# Reshaping a Minibinder Against a SnoaL-like Enzyme

The surface covered by this binder was a mixed one: greasy patches on strands and helices, broken up by arginines and bordered by flexible loops. It belonged to a predicted SnoaL-like aldol condensation-catalyzing enzyme from *Nonomuraea maritima*. Everything said here about structure or binding came from computer prediction, and nothing was measured in a laboratory.

Target sequence: MTDNKSIVQQALTALVATGDVDALAPLLRDDFVHHRPDSTSASKAEWLAAVRAALVPLAGMHVEIQHLLADGDHVVMHSRRRLPGGTAEIAVVDVWRLDDGLIAEAWEIIEPVSRAAANLTWWEPADH

Starting binder sequence: SDLDEELRAMTAEELKELLAEQPDATNIAIDMIVGFYEDAKENDSEDGLDVVVDAAKRVIEAQ

Here is the predicted structure of the unmutated complex.
């Protein structure tokens, strides 16, 4: 049985190590959906086009996986990303849902690392 | 260039609006570039800003 974490790692490799969107496409279900925080979504074709276009300005982006976690059909990838030659850094969380060994849905959260400390206060116990 | 100077002078919000106007600019690229830009500006990082401005130019000039 192919491990869901391994499938997600293959998708990451296609995106960042090779920049090969054609290698990414067969890892996705035909009915794949990418969800945005603003409640909009992209179909497989729309998302693949967006990825292909993004790989140009983001050429050579380094991705360092901090955590790769799986539970049932879901994989969570927490990474830090940097552009070559610079020190600017973002944190990215990708949540993937797989079905029958293919990626069916994805969610992505992006945060500048310098602002992560300011976000910790929402984590504190509320006095509700 | 004039574009380079304009990009360095913007706020992150202004940059996001400019990139969103580009045909075929993807939300993936915009979100990441704006994130890098905010990080570089907050840290007063000239090296970080140089690289992010180059990435933003690639979005704008590839259109």
């Amino acid at each position: 049985m192919t491990d869901n974490k391994s499938i997600v790692q293959q998708a990451l490799t296609a995106l960042v190590a090779t920049g090969d969107v054609d290698a990414l496409a067969p890892l996705l279900r035909d009915d794949f959906v990418h969800h945005r925080p603003d409640s909009t979504s992209a179909s497989k074709a729309e998302w693949l086009a967006a990825v292909r276009a993004a790989l140009v300005p983001l050429a050579g982006m380094h991705v360092e996986i901090q955590h790769l976690l799986a539970d049932g059909d879901h994989v969570v990838m927490h990474s830090r990303r940097r552009l070559p030659g610079g020190t600017a850094e973002i944190a990215v969380v990708d949540v993937w849902r797989l079905d029958d060994g293919l990626i069916a849905e994805a969610w992505e959260i992006i945060e500048p690392v310098s602002r992560a400390a300011a976000n910790l206060t929402w984590w504190e116990p509320a006095d509700h | 260039s004039d574009l380079d100077e304009e990009l360095r002078a913007m706020t992150a919000e202004e940059l996001k609006e400019l990139l969103a106007e580009q045909p075929d600019a993807t939300n993936i690229a915009i979100d990441m570039i704006v994130g890098f830009y905010e990080d570089a500006k907050e840290n007063d990082s000239e090296d970080g800003l140089d690289v992010v401005v180059d990435a933003a130019k690639r979005v704008i000039e590839a259109q």

The binder, a 63-residue minibinder, met the target mainly through its helix 3, with help from helix 4 and the loops before each. At the start of helix 3, binder T26, I28 and A29 lay against target A50, V51, A53 and A54. Midway, binder M32 and F36 covered a greasy patch that included target M61 and I90. Toward the helix's end, binder E38, D39 and E42 faced target P112, S114 and R115. Helix 4 added binder V51, near target L83, and R58, near target P57.

Each mutant below was compared with the parent, meaning the best design so far.

## D39A

The D39A mutant was predicted to bind about as well as the parent, which stayed in place. In helix 3, binder D39 had hydrogen-bonded to target S114 and to the backbone of E89 and S114. A39 gave up all of that and rested on target P112 instead. The new greasy contact may have made up for the lost polar ones.

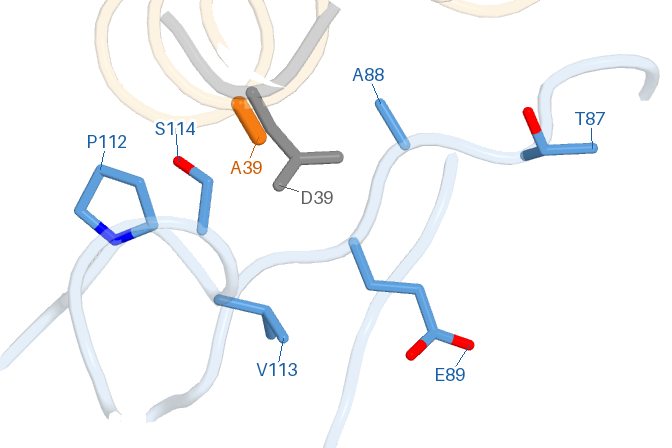
D39A in close-up, with the old side chain gray, the new one orange, and target residues including E89, P112 and S114 blue. These views use one predicted model apiece and draw its polar contacts as dashes; the description keeps to bonds found in a majority of the models.

## D31E

Lengthening an acid by one carbon, the D31E edit was predicted to be tolerated, with no real change in affinity. The parent was kept. Binder residue 31, in helix 3, made only a glancing contact with target I110 before and after. With the negative charge preserved and so little contact at stake, a neutral result was unsurprising.

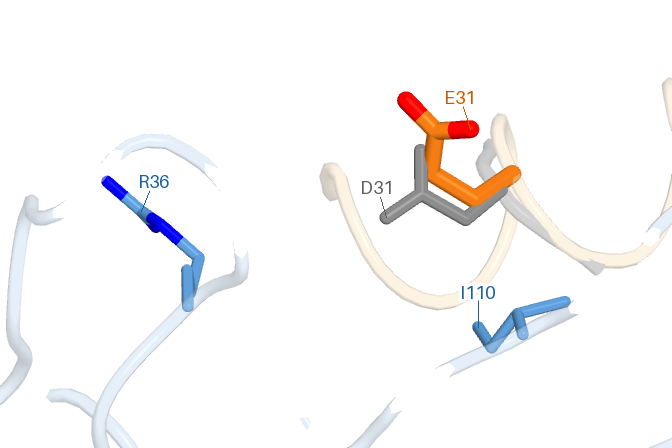
A close-up of D31E beside target R36 and I110.

## D47E

For D47E, another swap of one acid for the other, predicted affinity was essentially unchanged, and the parent stood. Binder D47, early in helix 4, lay at the edge of target G85 and G86, and E47 kept only a slight contact with G86. Charge was again conserved, which probably explains the small effect.

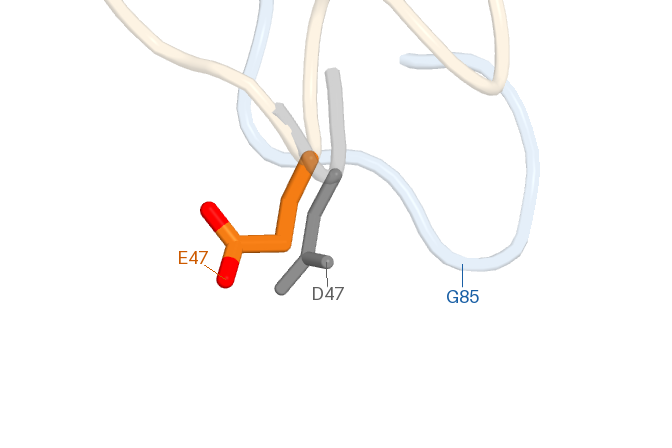
A close-up of D47E near target G85.

## N27S with G35A

Together, N27S and G35A were predicted to boost binding clearly, and both were carried into the new parent. Near the start of helix 3, binder N27 had rested against target R36; S27 did the same and added a hydrogen bond to it. Further along the helix, binder G35 had only grazed target I90 and P112, while A35 sat firmly against both. The added methyl group probably suited this greasy spot, but the pair was tested as one, so neither edit can claim the gain.

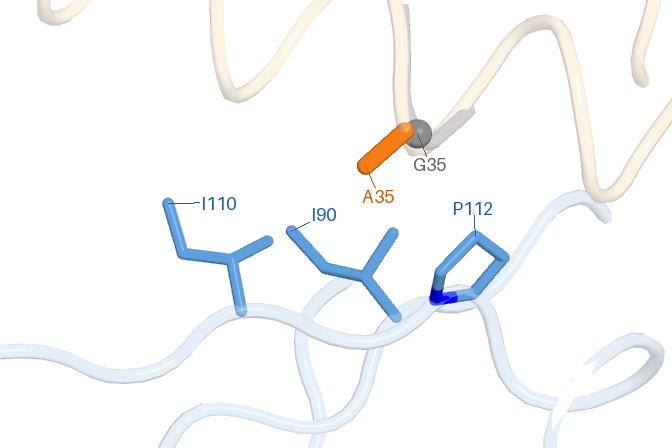
A close-up of G35A with target I90, I110 and P112.

## T26S

The T26S edit was predicted to be strongly advantageous, and S26 joined the parent. In the loop leading into helix 3, binder T26 had touched target A50 and A53. S26 touched A54 as well and hydrogen-bonded to the backbone of A50. That bond was not clearly new, since T26 had shown it in the starting model. Elsewhere, binder A29 gained target P57, while M32 lost I110 and A35 lost P112. Serine's smaller size may have suited this tight row of alanines, though the contacts alone hardly account for so large an effect.

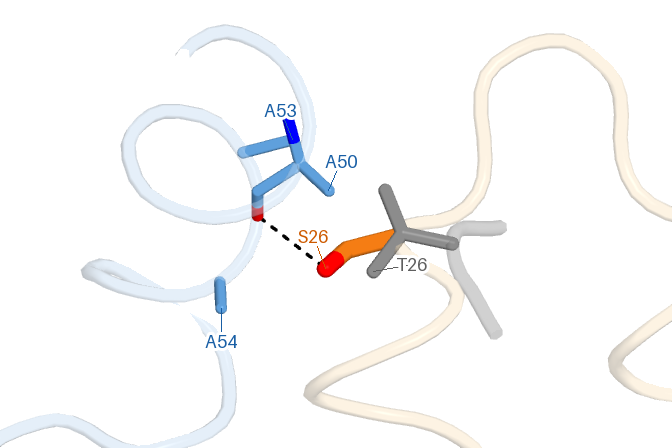
A close-up of T26S against target A50, A53 and A54.

## S27A with A29H

The mutant carrying S27A and A29H was predicted to bind far worse, so the parent was retained. Binder A27 still lay against target R36. H29 kept target A54 and L58 but lost P57, and its neighbors shifted: S26 let go of A53 and A54, and I28 let go of A50. Binder K16 also came near target R36, placing two positive charges close together. Histidine's bulk may have disturbed the close fit at position 29, but S27A was not tested apart from it.

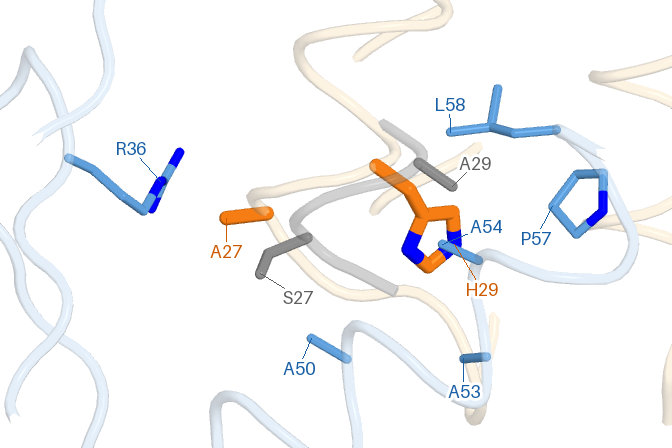
A close-up of A29H and S27A with target R36, A54, P57 and L58 among the residues drawn.

## S45D with A55I

Combining S45D and A55I was predicted to be severely damaging, and the parent stayed. Binder S45, in the loop between helices 3 and 4, had hydrogen-bonded to target T87, while A55, in helix 4, had lightly met P57 and L83. The model could not place this mutant reliably, so its new contacts cannot be read. Isoleucine's extra size is one possible problem and the added charge at 45 another; the result does not separate them.

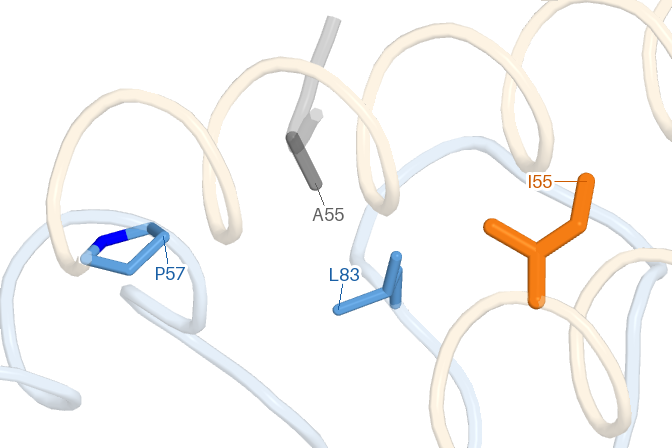
A55I, with the variant laid onto the earlier design's pose, near target P57 and L83.

## V51A

Trimming a helix 4 side chain, the V51A mutant was predicted to match the parent, which remained unchanged. Binder V51 had touched target L83, G85 and G86; A51 kept only L83. The smaller side chain still covered the greasy residue, which may be what mattered most here.

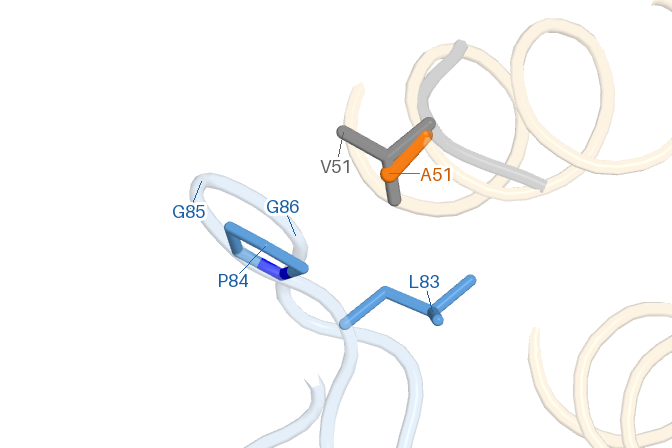
A close-up of V51A with target L83, P84, G85 and G86.

## V52P

The V52P edit was predicted to be tolerated, leaving affinity about level and the parent as it was. Binder V52, next along helix 4, had only brushed target L83 and A88, and P52 made no lasting contact. Binder A29 also lost target L58, and S45 lost its hydrogen bond to T87. Since V52 had contributed so little contact, there was probably little to lose at that position.

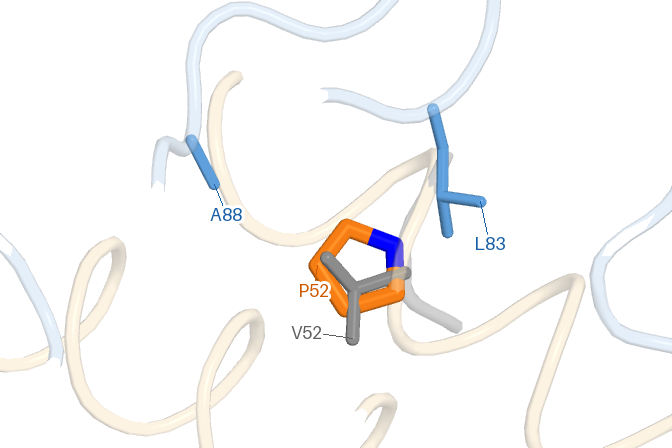
A close-up of V52P near target L83 and A88.

## A29V with V52A

With A29V and V52A together, predicted affinity was far lower, and the parent held. Binder V29 kept all three target neighbors of A29: A54, P57 and L58. Around it, however, S26 lost target A53 and A54, and I28 lost A54, even as M32 gained I110 and A35 gained P112. A52 lost its faint touch on the target, much as P52 had without harm. The added bulk at 29 may therefore have been the greater burden, although this pair does not prove it.

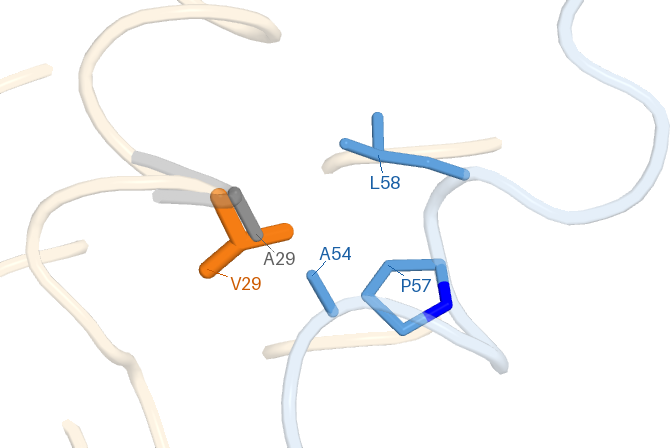
A close-up of A29V beside target A54, P57 and L58.

## M32H with D39A

The pairing of M32H with D39A was predicted to improve binding plainly, and both edits entered the parent. At the middle of helix 3, binder M32 had covered target L58, M61 and I90. H32 kept all three and added a hydrogen bond to R81. A39 again exchanged polar contacts for target P112. Binder N43 gained hydrogen bonds to the backbone of V113 and R115, while E38 lost its salt bridge with R115. Histidine's ring can lie against greasy residues and still offer polar atoms, a plausible reason for the gain. D39A alone had been neutral in the starting design, which points toward M32H without settling the matter.

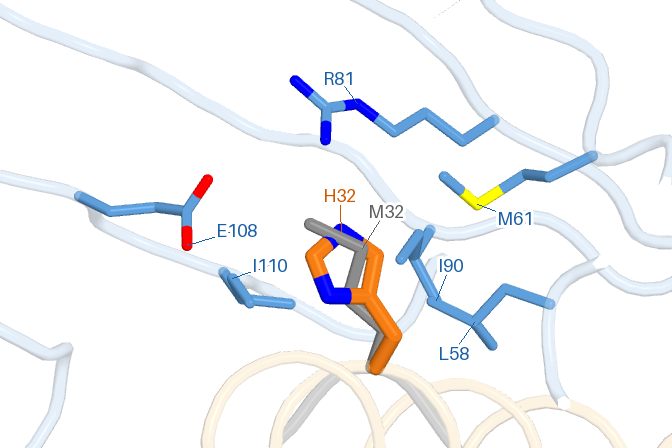
A close-up of M32H with target L58, M61, R81 and I90 among the residues drawn.

## A40G with D47A

The A40G and D47A mutant was predicted to bind less well than the parent, which was kept. Late in helix 3, binder G40 met target A88 as lightly as A40 had. At the start of helix 4, D47 had hydrogen-bonded to target T87 and lain against G86, whereas A47 held nothing steadily. Binder V52 also lost L83. The missing polar group at 47 offers a likely reason, though A40G may have contributed.

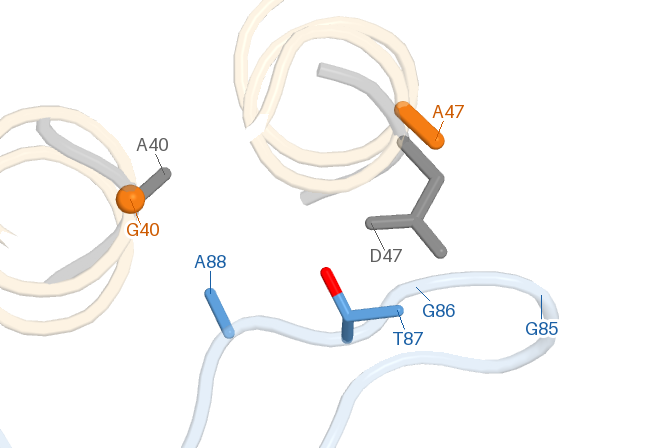
A close-up of D47A and A40G with target G85, G86, T87 and A88.

## D24Q with A40L

Joining D24Q to A40L was predicted to diminish binding, and the parent stayed. Binder residue 24, in the loop before helix 3, touched target A53 only faintly either way. L40 settled against target A88, F36 reached A88 too, and E38 regained its salt bridge with R115. In exchange, N43 lost its hydrogen bonds to the backbone of V113 and R115, and S45 lost the one to T87. Leucine's size may have bought greasy contact at the cost of polar contacts nearby, but D24Q was not ruled out.

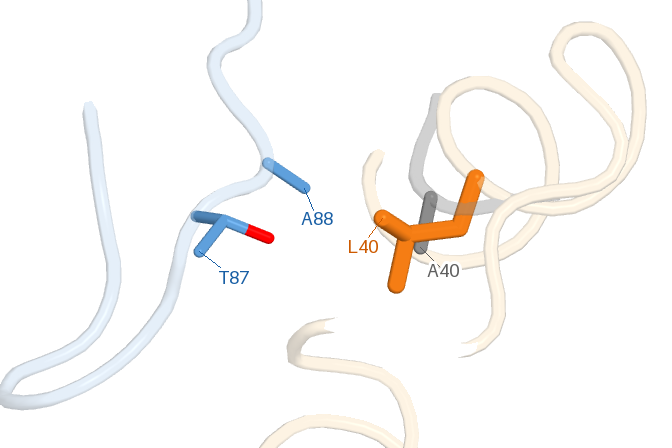
A close-up of A40L near target T87 and A88.

## V52L with A55G

The V52L and A55G mutant was predicted to bind much more weakly, so the parent remained. Binder V52 had been lying against target L83; the larger L52 only skimmed it. G55 kept a light touch on P57 but lost L83. Binder N43 lost its bond to the backbone of V113, and D47 lost contact with T87. Leucine may simply have been too large for this spot, but the two edits cannot be told apart.

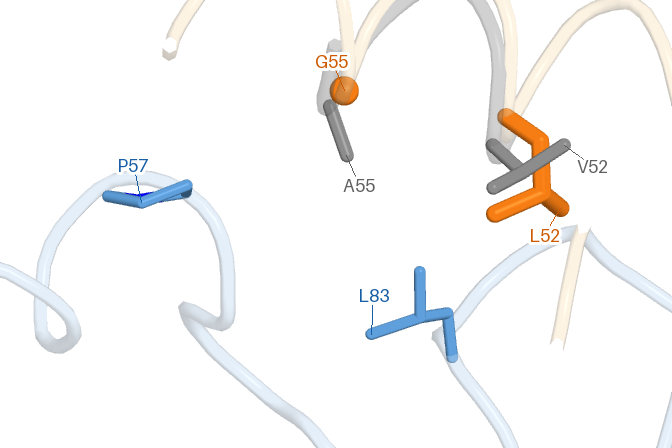
A close-up of V52L and A55G with target P57 and L83.

## D24E with S27K

Paired, D24E and S27K were predicted to leave binding about the same, and the parent was unchanged. Binder E24 lost the faint contact D24 had made with target A53. K27 still lay along target R36, but now set one positive charge beside another. That should be unfavorable, so the contact it kept may have offset the repulsion.

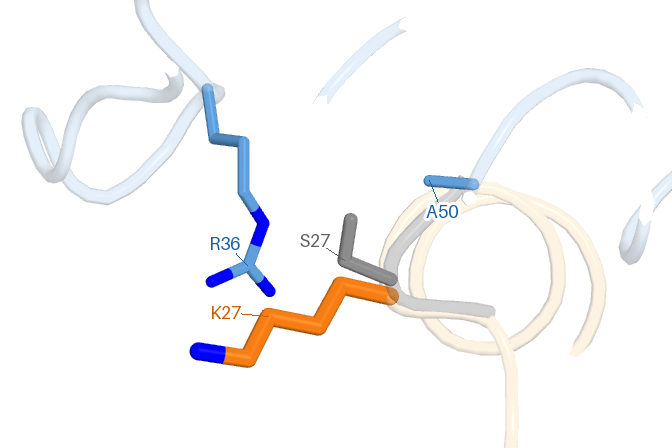
A close-up of S27K with target R36 and A50.

## D31A with D47Y

The mutant with D31A and D47Y was predicted to bind far worse, and the parent was kept. In that parent, binder D31 formed a salt bridge with target R36 and touched P37, despite sitting near the like-charged E108. Binder D47 hydrogen-bonded to target T87. No trustworthy placement emerged for the mutant, so its contacts are unknown. Losing the negative charge opposite R36 may have hurt, as may tyrosine's bulk at 47.

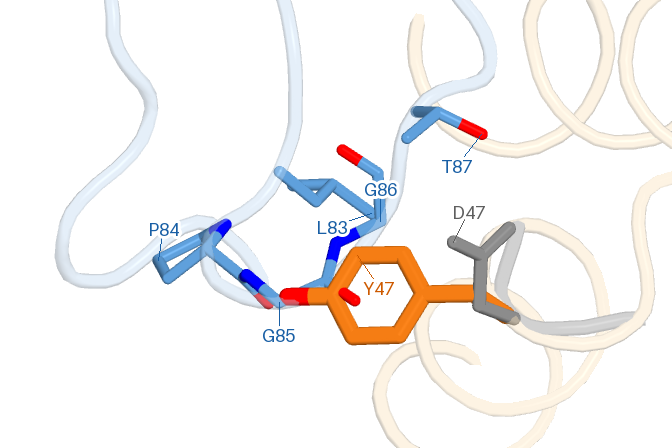
D47Y, with the variant laid onto the earlier design's pose, near target G85, G86 and T87.

## The final design

The best design overall carried T26S, N27S, M32H, G35A and D39A, and its predicted affinity was far higher than that of the starting binder.

Final binder sequence: SDLDEELRAMTAEELKELLAEQPDASSIAIDHIVAFYEAAKENDSEDGLDVVVDAAKRVIEAQ

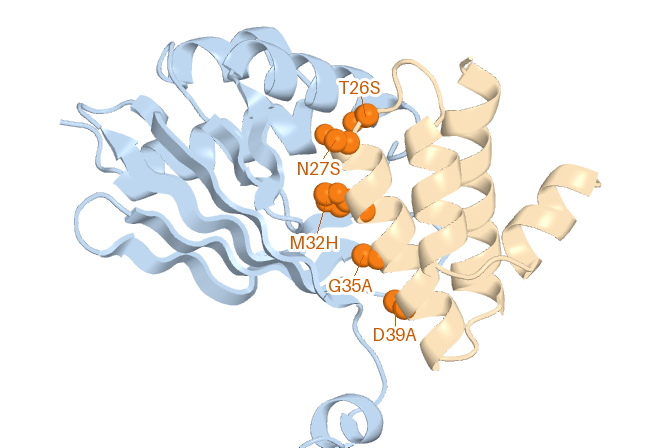
The whole final complex, with the target pale blue, the binder pale orange, and the side chains that differ from the start shown as orange spheres.

## What this target wants from a binder

The predictions favored a closely fitted helix 3. At its start, binder position 26 did best with small, polar serine against target A50, A53 and A54. Position 29 favored alanine, since both mutants with larger residues there fared far worse, though each carried a second edit. Position 27, facing target R36, accepted serine and, alongside D24E, lysine.

In the middle, position 32 favored a side chain that could cover target L58, M61 and I90 while reaching R81, as histidine did. Alanine at 35 suited the greasy surface near I90. F36 and I28 made broad contacts but were never varied, so their importance is only inferred. An acid at 31 looked sensible opposite R36: glutamate was tolerated in the starting design, while alanine appeared only in a failed pair.

Farther along, position 39 accepted aspartate or alanine, and alanine at 40 was safer than glycine or leucine, each seen only in a weaker pair. N43 was worth protecting for its bonds to the target's backbone.

On the helix 4 side, the predictions favored a short acid at 47 near target T87, and modest side chains near L83. Position 51 tolerated alanine, and 52 tolerated even proline, but leucine at 52 came with a large loss. Serine at 45 and alanine at 55 were best left alone, because every mutant that changed them fared far worse, always with another edit present. The main things to avoid were added bulk where the fit was already close and the loss of polar groups facing R36 or T87.